The target is an ABM domain-containing protein from Actinomycetes, possibly a single domain of the full protein.

Target sequence: MPTPQPTPPTKTQPAPPPEASSGSSVFRVLLRMQIHSGMEQEFEQTWFQVGQAVTDHPANLGQWLARSQEEEGVYYIVSDWADEQRFREFEHSQGHLAHRTRLHPFRSGGTMTTMQVVYAMTGTGTDPR

Starting design, a 63-residue minibinder: MESYYQVLFRFMDLMKKYGIFEKNRIEFYKSLAEFEEKMFKKGKLTPESLEKFLKKLFEKFKK

Modelled complex:
Amino acid sequence: MPTPQPTPPTKTQPAPPPEASSGSSVFRVLLRMQIHSGMEQEFEQTWFQVGQAVTDHPANLGQWLARSQEEEGVYYIVSDWADEQRFREFEHSQGHLAHRTRLHPFRSGGTMTTMQVVYAMTGTGTDPR
Amino acid sequence: MESYYQVLFRFMDLMKKYGIFEKNRIEFYKSLAEFEEKMFKKGKLTPESLEKFLKKLFEKFKK
Repeated sequence: MPTPQPTPPTKTQPAPPPEASSGSSVFRVLLRMQIHSGMEQEFEQTWFQVGQAVTDHPANLGQWLARSQEEEGVYYIVSDWADEQRFREFEHSQGHLAHRTRLHPFRSGGTMTTMQVVYAMTGTGTDPR
Repeated sequence: MESYYQVLFRFMDLMKKYGIFEKNRIEFYKSLAEFEEKMFKKGKLTPESLEKFLKKLFEKFKK
């Protein structure tokens, strides 16, 4: 067998799974939060520490905290869920109450927007950071 | 129908527009946490009960 083991054309990689397949789509929550001036670093650390209450939920698909580059003190949280109903049930859970209570003092305001993800595309970037 | 966070943020914005949020900020967070713990124990922590609570708190802060 003369062909080298790493022969990409002969061993075609499986196609990525279709995004939003099977009639299910990701239910996405986008929170925009205004954080009190001077509390930004403590907020970031607290959010990371308490975030397990969200990601431990079997319907949570992941979440992200991002700092706005355009608006001082503004943060965005993206939280992805298997469906809207299970997100709504989580909102009423003990785990969410504890999470919410820890974060209340940091926020001076915000908005929440919900959406259904229509397509997802996986990036191919491999550049080191 | 508004979610829990949508109700919360709407009233925080309303209080800011009336100029009563910053001067009552500590009491707001404390009262909210106490309300949430109490109502969760009763099984009544909902967007609807939050709205009723925040309406009362808003009127208190307007005095």

The site on the target has a helical side, which includes Leu97, Arg100 and His104, and a strand running from Ser108 to Met112, with His36 and Arg107 in nearby loops. The binder's first helix lies along the strand and reaches Arg100, while its second runs from His36 across the helical side. All structures and binding effects here are computed, not measured, and may be mistaken. Each candidate is made from the running best, which is initially the starting design.

## Candidate 1: L8F

Q: What happens when Leu8, in the binder's first helix, becomes phenylalanine?

A: L8F is predicted to be deleterious. Leu8 only grazes the target's His104, and with the larger ring the binder has no reliable placement on the target. So light a contact does not explain the loss. Leu8 stays.

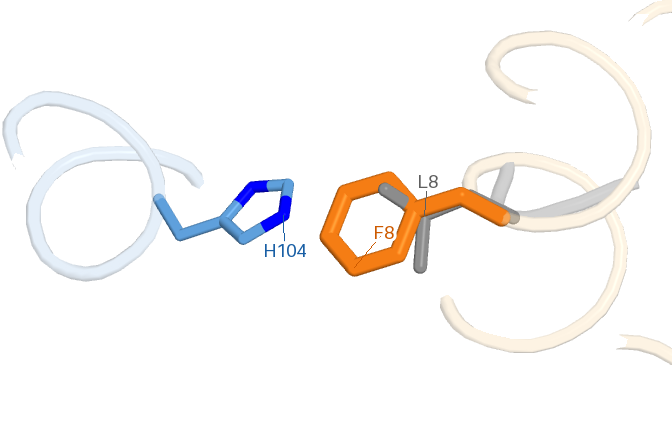
L8F beside the target's His104, with the old side chain in gray, the new one in orange and target residues in blue. In every panel, a dashed line is a polar contact in that particular model; the description keeps to bonds found in a majority of the models.

## Candidate 2: E36K

Q: What does reversing the charge of Glu36, in the binder's second helix, do?

A: E36K is predicted to destabilize the complex and is dropped. Glu36 forms a salt bridge with the target's Arg100, hydrogen bonds to His104 and rests against Leu97. The lysine variant has no well-defined binding mode, plausibly because it brings a positive charge toward Arg100.

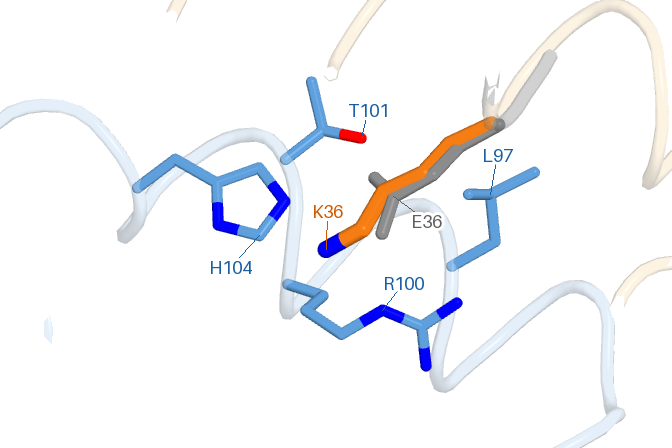
E36K overlaid on the earlier design's pose, with target residues Leu97, Arg100, Thr101 and His104.

## Candidate 3: Y4H

Q: How does histidine compare with Tyr4, early in the binder's first helix?

A: Y4H gives a better predicted binder. Tyr4 lies against the target's Arg100, and His4 keeps that contact while adding a hydrogen bond to it. An unprotonated ring nitrogen can accept a hydrogen bond from arginine, which may account for the gain. This candidate becomes the running best.

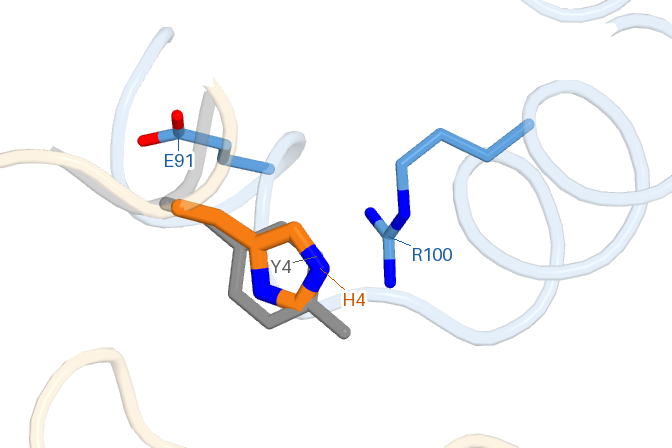
Y4H with the target's Glu91 and Arg100.

## Candidate 4: F9D/E36N

Q: What if the binder's Phe9 becomes aspartate and its Glu36 becomes asparagine?

A: F9D/E36N is computed to be highly unfavorable and is discarded. Phe9, in the first helix, covers the target's Arg107, Gly109, Gly110 and Thr111, while Glu36 pairs with Arg100. With both the ring and that charge gone, no convincing complex emerges. This candidate alone cannot apportion the loss.

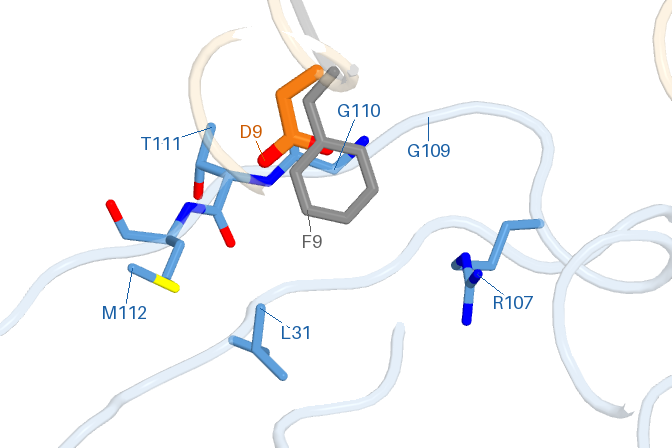
F9D overlaid on the earlier design's pose, with target residues including Arg107, Gly109, Gly110 and Thr111.

## Candidate 5: D13R

Q: What comes of putting arginine in place of the binder's Asp13?

A: D13R is predicted to be neutral. Asp13, in the first helix, has no consistent contact with the target, whereas the longer arginine hydrogen bonds to the backbone of the target's Gly110. The cost of ordering and desolvating a flexible side chain may cancel that gain. Asp13 is retained.

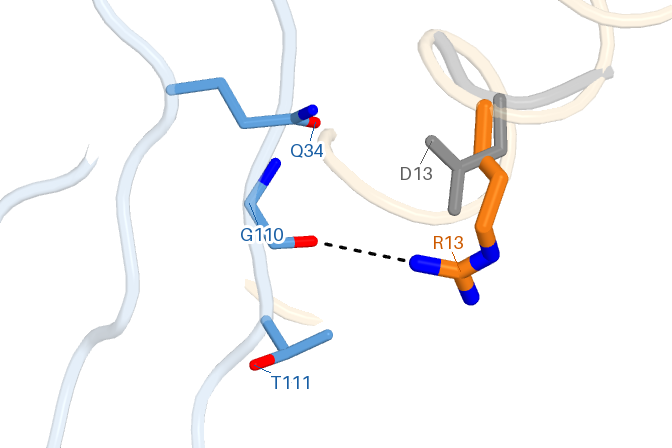
D13R with the target's Gln34, Gly110 and Thr111.

## Candidate 6: S3N

Q: How does asparagine fare in place of Ser3, just before the binder's first helix?

A: S3N leaves predicted binding about the same and is not kept. Ser3 brushes the target's Arg88, Glu91 and Met112. Asn3 hydrogen bonds to Glu91 and leans on Met112, and the binder's His4 also gains contact with Glu91. However, the binder's Gln6 loses its packing against Met112, so the changes may offset each other.

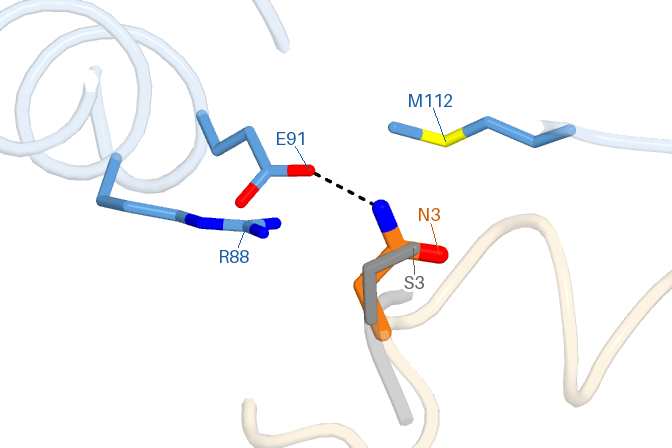
S3N with the target's Arg88, Glu91 and Met112.

## Candidate 7: E37I

Q: What is the effect of isoleucine in place of Glu37, in the binder's second helix?

A: E37I is strongly disfavored by the calculation. Glu37 makes only glancing contact with the target's Leu97, yet the variant cannot be placed with confidence. The contacts do not explain this, though a β-branched, nonpolar residue might disturb the binder's own helix. Glu37 stays.

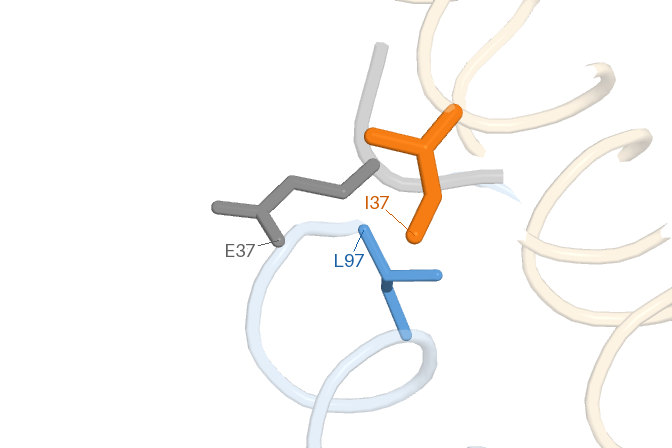
E37I overlaid on the earlier design's pose, beside the target's Leu97.

## Candidate 8: F9N

Q: What happens when the binder's Phe9 alone changes, to asparagine?

A: F9N is predicted to be severely deleterious and is dropped. Phe9 lies over the target's Gly109 and Gly110, and without it no dependable binding mode is found. Glycines leave the backbone exposed for a flat ring to rest on, and a small polar amide probably cannot cover that surface.

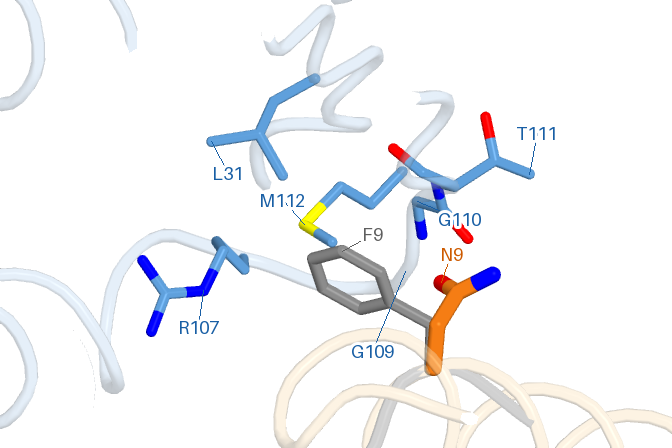
F9N overlaid on the earlier design's pose, with target residues including Gly109, Gly110 and Thr111.

## Candidate 9: E36D

Q: What does shortening the binder's Glu36 to aspartate do?

A: E36D yields a poorer predicted binder. Asp36 keeps the salt bridge to the target's Arg100, the hydrogen bond to His104 and the contact with Leu97, but the binder's Tyr5 loses contact with the target's His96. The shorter acid may reach its partners only by shifting the binder. Glu36 is retained.

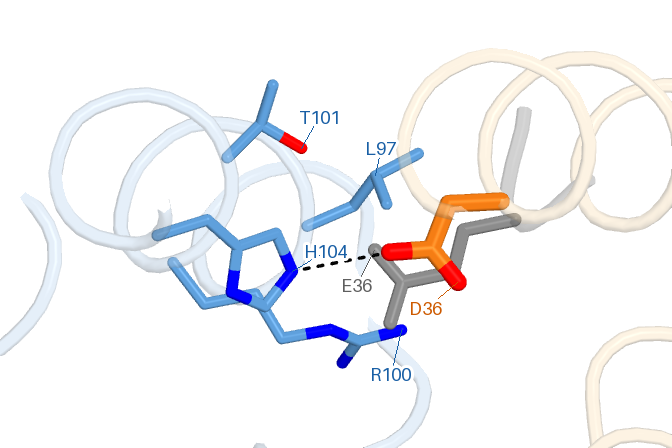
E36D with the target's Leu97, Arg100, Thr101 and His104.

## Candidate 10: L32F

Q: How does phenylalanine compare with Leu32, in the binder's second helix?

A: The calculation disfavors L32F. Both side chains sit against the target's His104, so the ring finds no new partner, and the binder's Tyr5 no longer rests on the target's Arg100. The extra bulk may nudge the interface out of position. Leu32 stays.

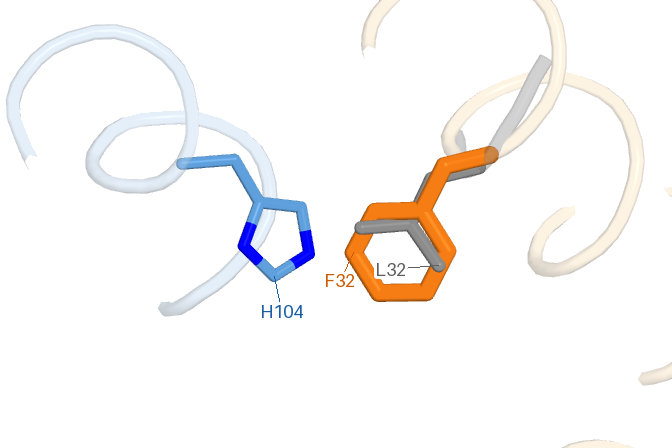
L32F beside the target's His104.

## Candidate 11: E36Y

Q: What if tyrosine takes the place of the binder's Glu36?

A: E36Y is predicted to destabilize the complex greatly and is set aside. No clear bound arrangement emerges. Tyrosine can form hydrogen bonds, but it is bulky and uncharged, so it probably cannot reproduce glutamate's links to the target's Arg100 and His104.

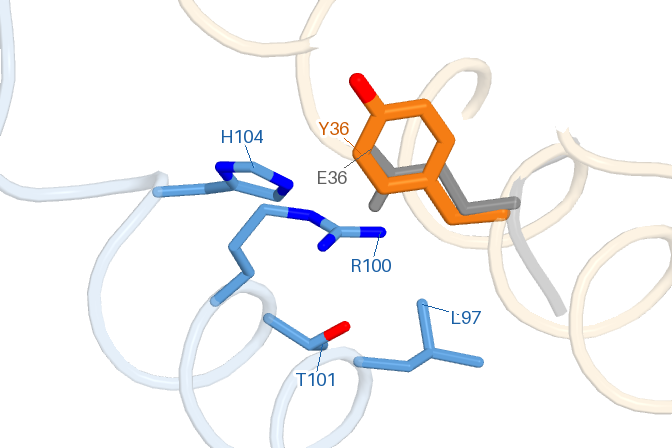
E36Y overlaid on the earlier design's pose, with target residues Leu97, Arg100, Thr101 and His104.

## Candidate 12: F9L

Q: How does leucine, another hydrophobic residue, fare in place of the binder's Phe9?

A: F9L is a far poorer predicted binder and is not kept. Where Phe9 spans the target's Arg107 and Gly109 through Thr111, the leucine variant has no trustworthy placement. Together with F9N, this suggests that the patch needs a broad, flat ring and that hydrophobicity alone is insufficient.

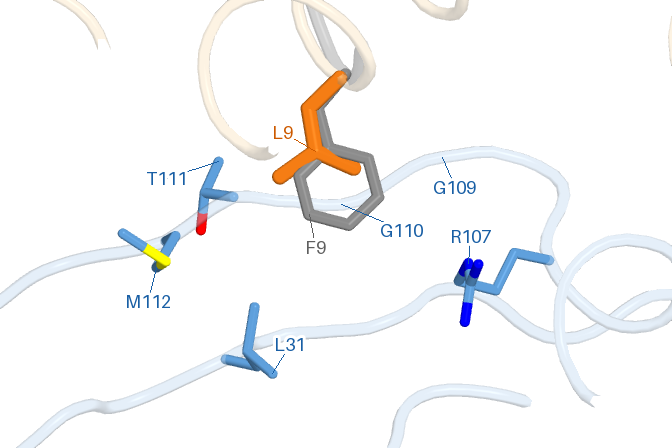
F9L overlaid on the earlier design's pose, with target residues including Arg107, Gly109, Gly110 and Thr111.

## Candidate 13: R25D/E36N

Q: What follows when Arg25 becomes aspartate and Glu36 becomes asparagine, both in the binder's second helix?

A: R25D/E36N is computed to be very unfavorable and is discarded. Arg25 lies against the target's His36 and hydrogen bonds to it, while Glu36 holds Arg100 and His104. The variant's position on the target is uncertain. Two separate anchors may be lost, but neither edit is tested alone.

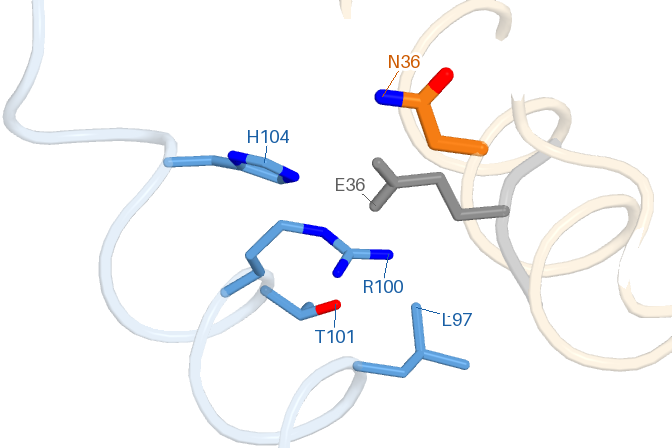
E36N overlaid on the earlier design's pose, with target residues Leu97, Arg100, Thr101 and His104.

## Candidate 14: E36L

Q: What does leucine do in place of the binder's Glu36?

A: E36L is predicted to be strongly deleterious, so Glu36 stays. Leucine could in principle suit the target's Leu97, but it offers no salt bridge to Arg100 or hydrogen bond to His104, and no reliable complex is obtained. Those polar interactions appear to matter more here than nonpolar contact.

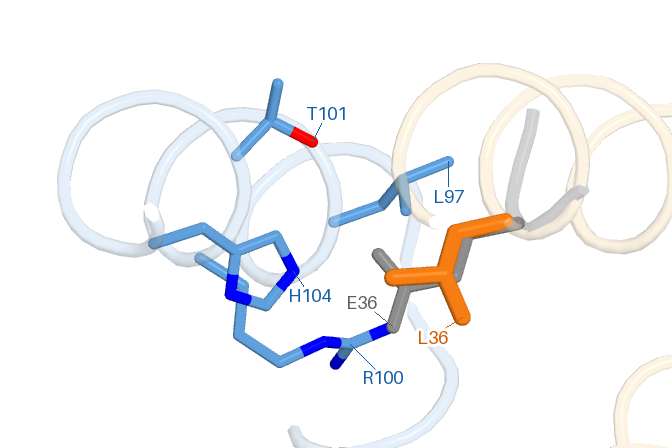
E36L overlaid on the earlier design's pose, with target residues Leu97, Arg100, Thr101 and His104.

## Candidate 15: K16M/F21L

Q: What if Lys16, in the binder's first helix, becomes methionine and Phe21, in its second, becomes leucine?

A: K16M/F21L is predicted to stabilize the complex. Lys16 hydrogen bonds to the target's Gln34 and the backbone of Ser108. Met16 gives up those bonds and nestles against Ser108, which Leu21 touches just as Phe21 does. Elsewhere, new hydrogen bonds join the binder's Tyr5 to the target's Arg107, and the binder's Asp13 to the backbone of the target's Gly110. The pair may let the binder settle more snugly along the strand, though neither edit can be credited separately. Both enter the running best.

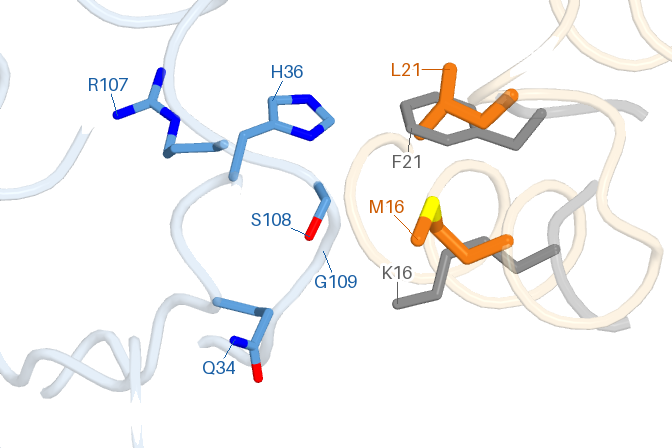
K16M/F21L with the target's Gln34, His36, Arg107, Ser108 and Gly109.

## Candidate 16: L8F

Q: How does phenylalanine at binder position 8 fare with His4, Met16 and Leu21 in place?

A: Here L8F is heavily disfavored by the calculation and is dropped. Phe8 presses on the target's His104, which Leu8 only skims, and the binder's His4 and Tyr5 also engage it. Meanwhile, the binder's Tyr5, Gln6 and Asp13 lose their respective hydrogen bonds to the target's Arg107 and the backbones of Met112 and Gly110. The ring seems to gain contact on the helical side at the expense of the strand.

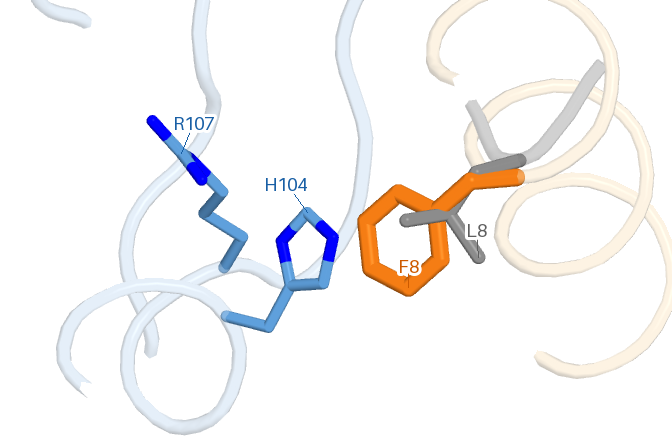
L8F with the target's His104 and Arg107.

## Candidate 17: H4Y/Y5E

Q: What happens when the binder's His4 returns to tyrosine and its Tyr5 becomes glutamate?

A: H4Y/Y5E gives a much poorer predicted binder and is set aside. His4 hydrogen bonds to the target's Arg100, and Tyr5 sits among the target's Leu31, His96, Arg100, Arg107 and Met112. The variant has no well-defined binding mode. It undoes an earlier gain and may also bury a charge in partly nonpolar surroundings, but each edit's share is unknown.

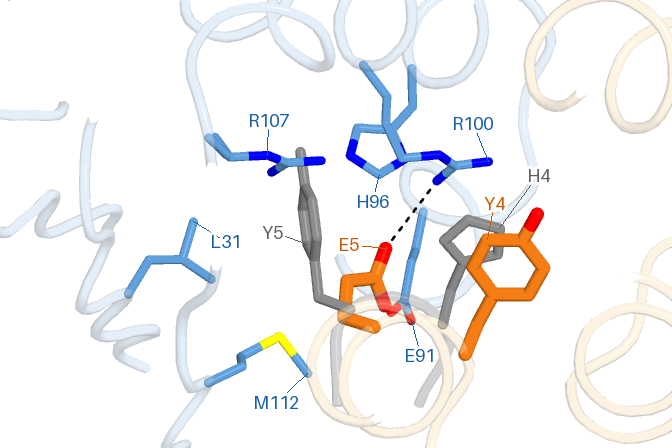
H4Y/Y5E with the target's Leu31, Glu91, His96, Arg100, Arg107 and Met112.

## Candidate 18: Y5L

Q: What is the effect of leucine in place of Tyr5, in the binder's first helix?

A: Y5L is predicted to be beneficial and is carried forward. Leu5 keeps only the contact with the target's Met112, giving up Leu31, His96, Arg100 and Arg107, including the hydrogen bond to Arg107. The contacts do not explain the gain. Possibly a smaller side chain, with no hydroxyl to desolvate, is easier to accommodate.

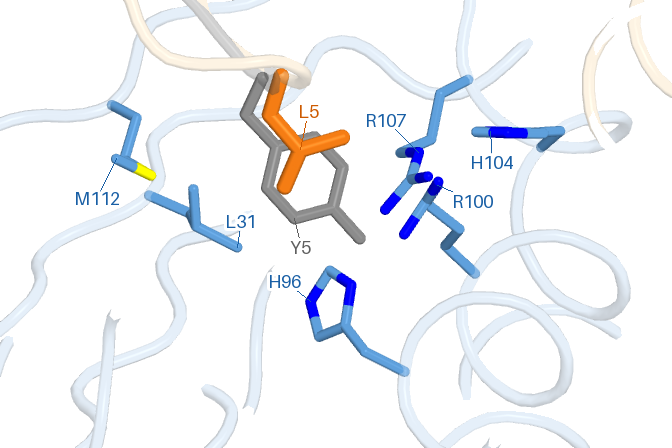
Y5L with the target's Leu31, His96, Arg100, His104, Arg107 and Met112.

## The final design

The overall best carries Y4H/Y5L/K16M/F21L. It is a far better predicted binder than the starting design, and its interface is modelled with confidence.

Final sequence: MESHLQVLFRFMDLMMKYGILEKNRIEFYKSLAEFEEKMFKKGKLTPESLEKFLKKLFEKFKK

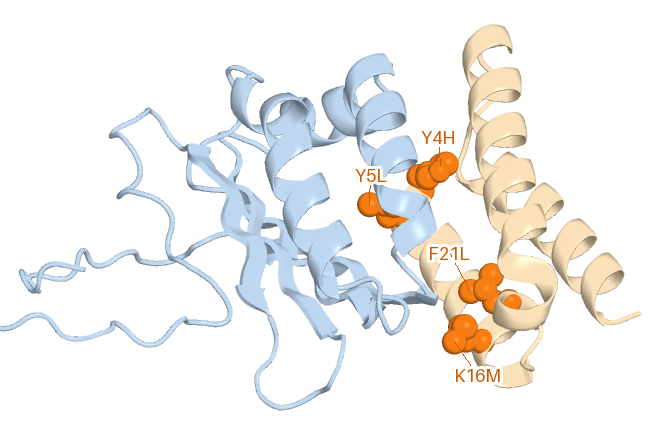
The whole final complex, with the target in pale blue, the binder in pale orange and the side chains that differ from the start as orange spheres.

## What this target wants from a binder

The predictions favor keeping two binder anchors: the flat ring of Phe9 over the target's Gly109 and Gly110, and Glu36 against the target's Arg100 and His104. At position 36 both charge and length seem to count, since even aspartate falls short.

Around these, they favor histidine at binder position 4 to hydrogen bond with the target's Arg100, leucine at position 5 against Met112, and the nonpolar pair Met16 and Leu21 beside Ser108. In the final model, the binder's Gln6 and Asp13 also hydrogen bond to the target strand's backbone, its Arg25 and Tyr29 hold the target's His36, and its Phe40 covers the target's Ser93, Gln94 and Leu97, though most of these are not tested individually.

The predictions argue against leucine or polar residues at binder position 9, against replacing Glu36, against phenylalanine at positions 8 and 32 near the target's His104, and against isoleucine at position 37. Added contacts alone are an unreliable guide: the calculation appears to prefer side chains that let the binder sit on the target's strand and helical side at once.